Researcher: The binder covers a surface formed by one face of a helix, neighbouring strands and nearby loops. It belongs to a BON domain-containing protein from Actinomycetota, and the binder is a 90-residue minibinder.

Target sequence: MNASGPSTYQLRVDGHLDDHWSTLLGNLTVTREHDGTSTLTGPLADQAQLHAVLATLRDIGATILSLGVSEPAAENSR

Starting binder: MNIPNPEDVQVFIFYNGDLVYIYVIFKRPLSEEFRNKVRSILEKYKVEAIEEFIGPRLILLGFKRSYKKAIESLKKLFKEYGLKIEEEEQ

Modeller: The binder lays its own strands across that surface. All structures and binding effects here are computed, not measured.

Researcher: The first mutant changes binder Phe14 to Ser and Asn16 to Ser. Both touch target Gln47, and the ring also meets Leu50 and Val69. What happens?

Modeller: Predicted binding is weaker, so the starting design remains the current lead. The mutant has no reliable placement on the target. Lost packing is a plausible cause, but the two mutations cannot be separated.

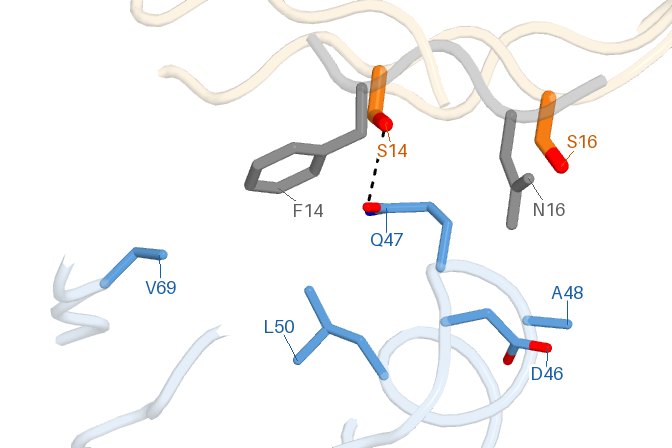
Binder Phe14 to Ser and Asn16 to Ser near target Gln47, Leu50 and Val69, with old side chains gray, new ones orange and target residues blue. Here and below, any dashes link polar atoms that lie close in one sampled model; the discussion ignores those that don't recur across predictions.

Researcher: Binder Phe12 rests on target Leu67. What about Phe12 to Leu?

Modeller: That is predicted to be harmful. The binding geometry is uncertain, so I can only infer that this particular design depends on the larger ring.

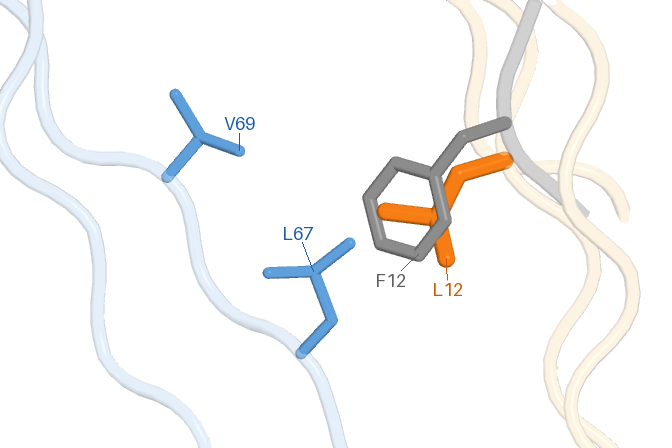
Binder Phe12 to Leu beside target Leu67 and Val69.

Researcher: And Leu61 to Met, where the binder has no stable contact with the target?

Modeller: It is predicted to be harmless, but offers no gain and is not kept. Methionine only grazes target His51.

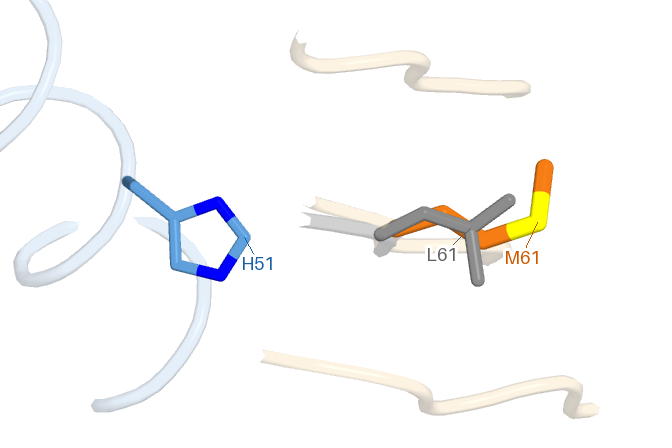
Binder Leu61 to Met near target His51.

Researcher: Suppose the binder takes Phe12 to Tyr, Glu51 to Tyr and Leu58 to Met. On the target, the first position touches Leu67, the second His51, and the third Arg58 and Ile64.

Modeller: The modelled interface deteriorates. Without a trustworthy pose, I cannot describe new contacts or say which mutation is responsible.

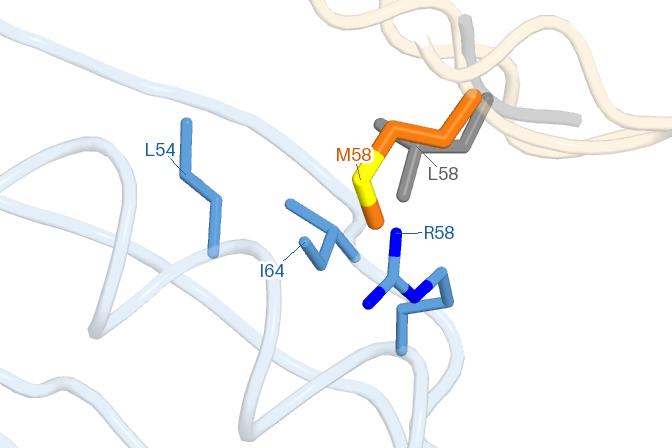
Binder Leu58 to Met among target Leu54, Arg58 and Ile64.

Researcher: What of Phe14 to Gln with Tyr21 to Ser? Binder Phe14 covers target Gln47, Leu50 and Val69, while the tyrosine lies against target Gln47 and His51.

Modeller: Predicted binding is much weaker, and the binder's placement is unresolved. Replacing two aromatic rings with smaller polar groups probably removes much of the packing against the helix.

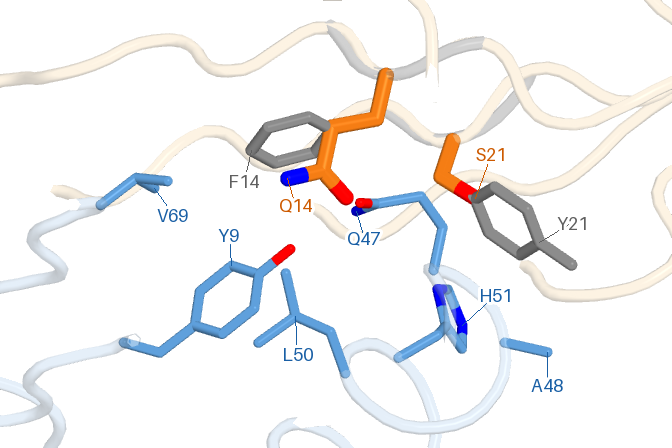
Binder Phe14 to Gln and Tyr21 to Ser, overlaid on the earlier design's pose, near target Gln47, Leu50, His51 and Val69.

Researcher: How about Asn16 to Glu with Gly62 to Ala? Binder Asn16 touches target Gln47, and the glycine has no consistent partner.

Modeller: The modelled interface improves greatly, making this the current lead. Binder Glu16 packs against target Asp46 and Gln47 and hydrogen-bonds to the Gln47 backbone, while binder Ala62 brushes target His51. These gains may outweigh the like charge of Asp46 and a lost hydrogen bond from binder Tyr23 to target His51. Alanine may also steady its strand, so neither mutation earns sole credit.

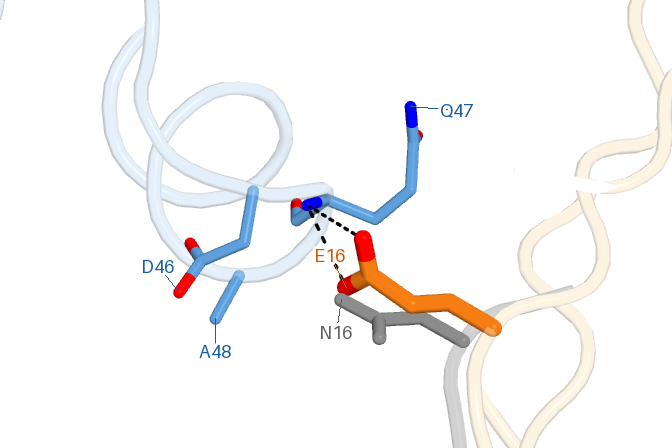
Binder Asn16 to Glu beside target Asp46, Gln47 and Ala48.

Researcher: Binder Phe53 leans on target Arg58. Does Phe53 to Tyr matter?

Modeller: Predicted binding is about the same, and phenylalanine stays. Tyrosine makes the same contact, suggesting that its hydroxyl adds little.

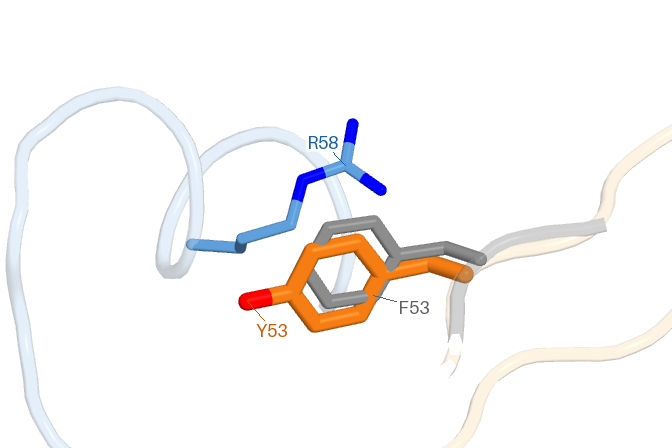
Binder Phe53 to Tyr beside target Arg58.

Researcher: Consider Met1 to Ser, Glu51 to Asp and Glu88 to Arg. Binder Met1 makes no lasting contact. Binder Glu51 touches target His51 and now forms a salt bridge with target Arg58, while binder Glu88 sits near target Glu71.

Modeller: Together they are predicted to be helpful, and all three enter the current lead. Binder Arg88 forms a salt bridge with target Glu71, packs against Val69 and hydrogen-bonds to Ser7. Binder Asp51 keeps the old contacts, and both it and binder Tyr23 gain hydrogen bonds to target His51. The new serine finds no regular partner. Turning repulsion into attraction is a likely contributor, though no mutant isolates it.

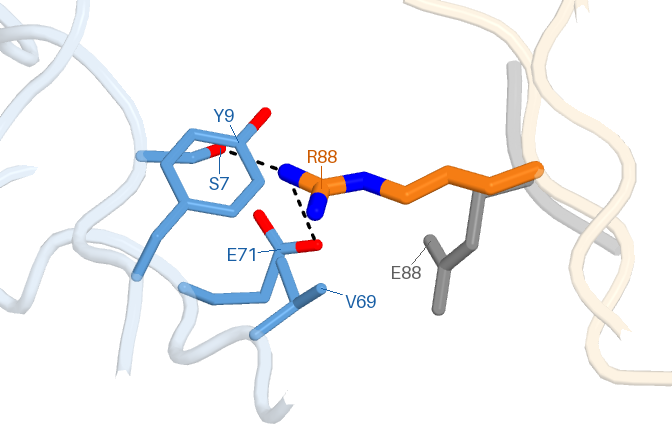
Binder Glu88 to Arg near target Ser7, Val69 and Glu71.

Researcher: Besides that hydrogen bond, binder Tyr23 packs against target Leu50, His51 and Leu54. What does Tyr23 to Phe do?

Modeller: Predicted binding is weaker. The ring keeps its packing, and binder Arg57 gains a contact with target Thr63, but the bond to His51 is gone. The hydroxyl therefore seems useful in this design.

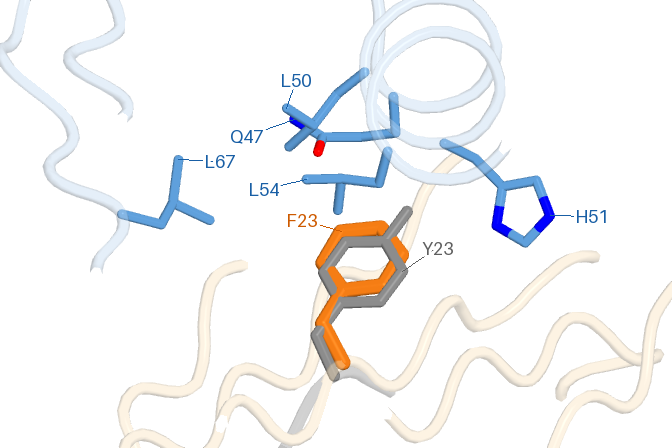
Binder Tyr23 to Phe against target Leu50, His51 and Leu54.

Researcher: What about binder Phe12 to Ile with Phe14 to Ser? The first ring meets target Leu67, the second target Gln47, Leu50 and Val69.

Modeller: The pair is predicted to be harmful. Isoleucine still reaches Leu67, and serine hydrogen-bonds to Gln47 but loses Leu50 and Val69. Binder Arg88 also loses its bond to target Ser7. A new polar contact apparently fails to replace the nonpolar packing.

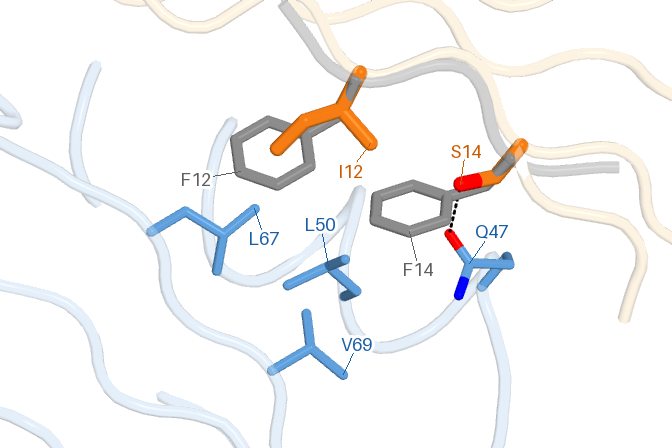
Binder Phe14 to Ser and Phe12 to Ile near target Gln47, Leu50, Leu67 and Val69.

Researcher: And Pro6 to Thr with Asp51 to Trp? Binder Pro6 has no settled contact, whereas the aspartate links target His51 and Arg58.

Modeller: The modelled interface deteriorates sharply, and the binder sits differently. Tryptophan lies against target Leu54, Arg58 and Ile64, while threonine remains unengaged. I suspect that the bulky ring, lacking aspartate's hydrogen bond and salt bridge, drives the rearrangement.

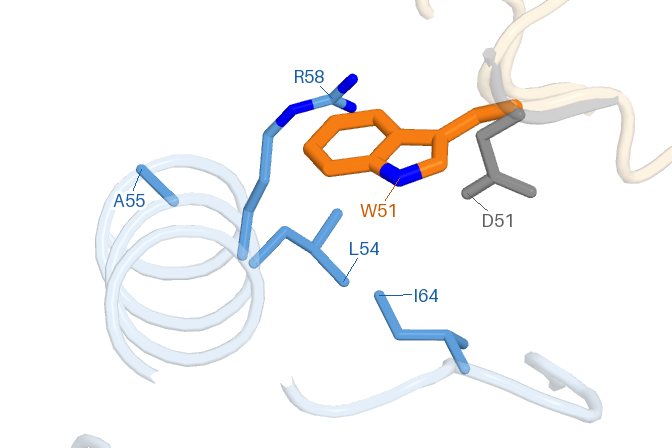
Binder Asp51 to Trp, with the old binder overlaid on the new pose, near target Leu54, Arg58 and Ile64.

Researcher: Another mutant combines Pro4 to Tyr, Glu16 to Leu and Ile25 to Leu. Binder Pro4 has no regular partner, the glutamate meets target Asp46 and Gln47, and the isoleucine meets target Ile64 and Leu67.

Modeller: Predicted binding is far weaker. Both leucines keep those neighbours, binder Leu25 adds target Ser66, and tyrosine makes no stable contact. Hydrogen bonds to the target's Gln47 backbone and Ser7 disappear, although binder Gln90 gains one to Gln47. Losing the backbone bond may matter, as may losing isoleucine's strand-favoring shape.

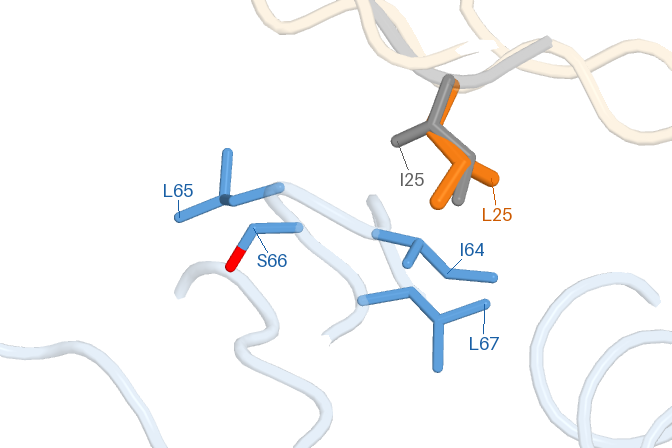
Binder Ile25 to Leu beside target Ile64, Ser66 and Leu67.

Researcher: Binder Phe26 only skims target Ile64. How does Phe26 to Ser fare?

Modeller: Predicted binding is stronger, and this becomes the current lead. Serine also just skims Ile64, and binder Arg88 loses its bond to target Ser7. The contacts do not explain the gain.

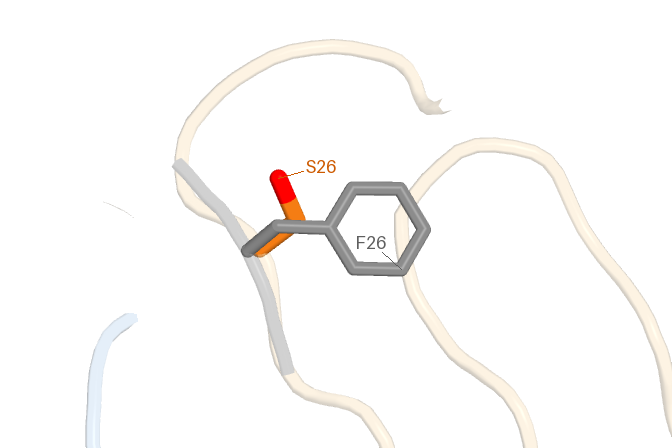
Binder Phe26 to Ser, with no target residue close enough to be drawn.

Researcher: Take binder Ile25 to Gln, Phe53 to Asp and Glu86 to Trp. On the target, the isoleucine contacts Ile64 and Leu67, the ring contacts Arg58, and the glutamate grazes Val69.

Modeller: This is predicted to be very harmful. Glutamine hydrogen-bonds to the Ile64 backbone but loses Leu67, aspartate forms a salt bridge with Arg58, and tryptophan rests on Val69. Binder Leu60 gains target His51, while binder Leu58 loses target Ile64. The added polar bonds probably cannot repay the cost of disrupting a hydrophobic patch.

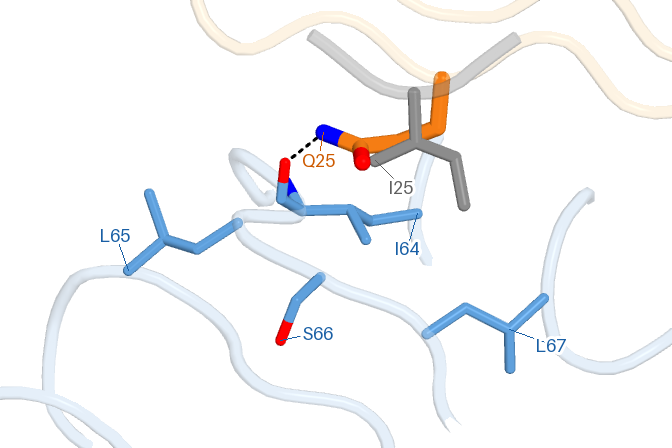
Binder Ile25 to Gln near target Ile64 and Leu67.

Researcher: What if binder Phe12 to Leu, over target Leu67, accompanies Phe14 to Glu, over target Gln47, Leu50 and Val69?

Modeller: The modelled interface deteriorates severely. Leucine retains Leu67, but glutamate keeps only Gln47. Binder Asp51 loses its salt bridge, binder Tyr23 switches its hydrogen bond from target His51 to Gln47, and binder Gln10 adds packing against Leu67. A charge likely suits the nonpolar Leu50 and Val69 poorly.

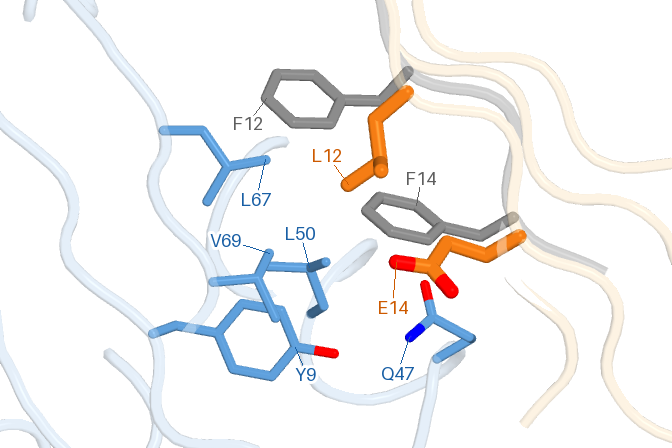
Binder Phe14 to Glu and Phe12 to Leu near target Gln47, Leu50, Leu67 and Val69.

Researcher: And binder Phe12 to Leu with Lys46 to Arg and Phe53 to Tyr? The rings touch target Leu67 and Arg58 respectively, and the lysine has no persistent contact.

Modeller: The combination is predicted to be harmless, and the current lead stands. Both contacts survive, the new arginine stays unengaged, and binder Ile25 picks up target Leu65. Since Phe12 to Leu is predicted to harm the starting design, tolerance for it seems to depend on the rest of the binder.

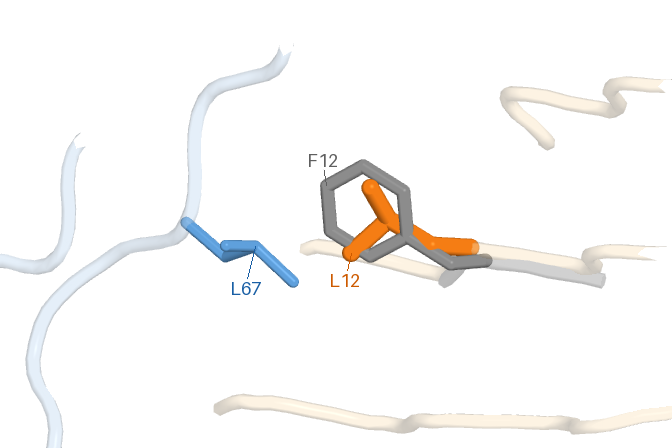
Binder Phe12 to Leu against target Leu67.

Researcher: What about Gln10 to Asp with Phe14 to Leu? Binder Gln10 touches target Ser66 and hydrogen-bonds to the Leu67 backbone, while the ring spans target Gln47, Leu50 and Val69.

Modeller: Predicted binding is much weaker. Aspartate keeps the backbone bond but loses Ser66, and leucine reaches only Gln47. Being hydrophobic may not suffice at binder position 14, although the shorter, charged aspartate could share the blame.

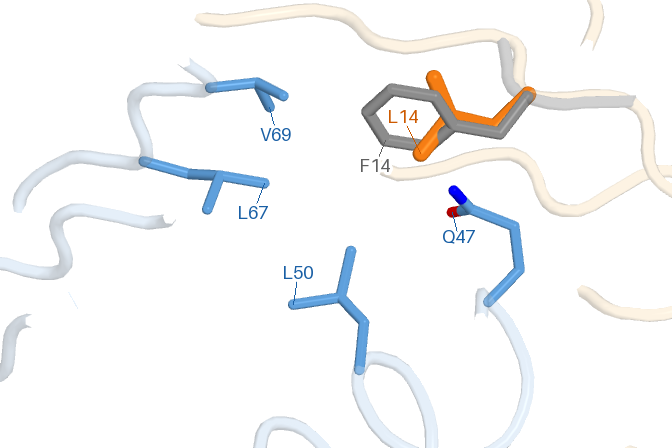
Binder Phe14 to Leu near target Gln47, Leu50 and Val69.

Researcher: Which design comes out best overall?

Modeller: The one carrying Met1 to Ser, Asn16 to Glu, Phe26 to Ser, Glu51 to Asp, Gly62 to Ala and Glu88 to Arg. Its predicted binding is far stronger than the starting design's, and its interface is modelled with confidence.

Final binder: SNIPNPEDVQVFIFYEGDLVYIYVISKRPLSEEFRNKVRSILEKYKVEAIDEFIGPRLILLAFKRSYKKAIESLKKLFKEYGLKIEEREQ

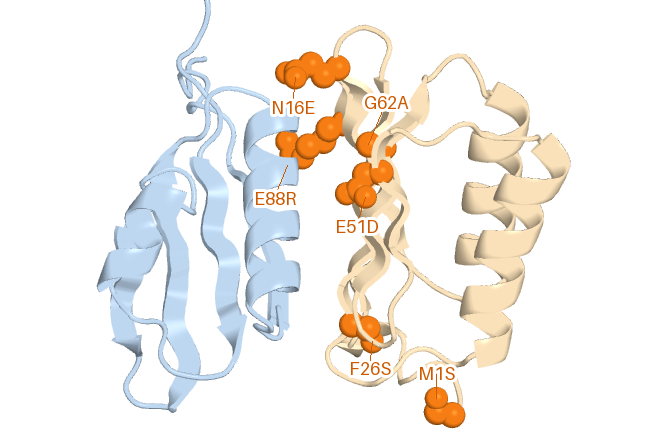
The final complex, with the target pale blue, the binder pale orange and side chains that differ from the start as orange spheres.

Researcher: So what does this target want from a binder?

Modeller: The predictions favor a hydrophobic centre, with binder Phe14 reaching target Leu50 and Val69, and binder Phe12 and Ile25 covering target Leu67. Leucine can serve at position 12 in some settings. Along the helix, they favor binder Tyr23 with its hydroxyl on target His51, and either Phe or Tyr at binder position 53 against target Arg58. Binder Tyr21, Leu58 and Leu60 complete the packing, though none is tested alone.

Around that centre, the favored designs have matched polar partners: binder Gln10 and Glu16 bond to the target backbone, binder Asp51 links target His51 and Arg58, and binder Arg88 faces target Glu71. That evidence comes from combined mutations, whereas serine at binder position 26 is favored on its own. The combinations also argue against smaller or polar side chains at binder position 14, leucine or glutamine at 25, and bulky aromatics at 51.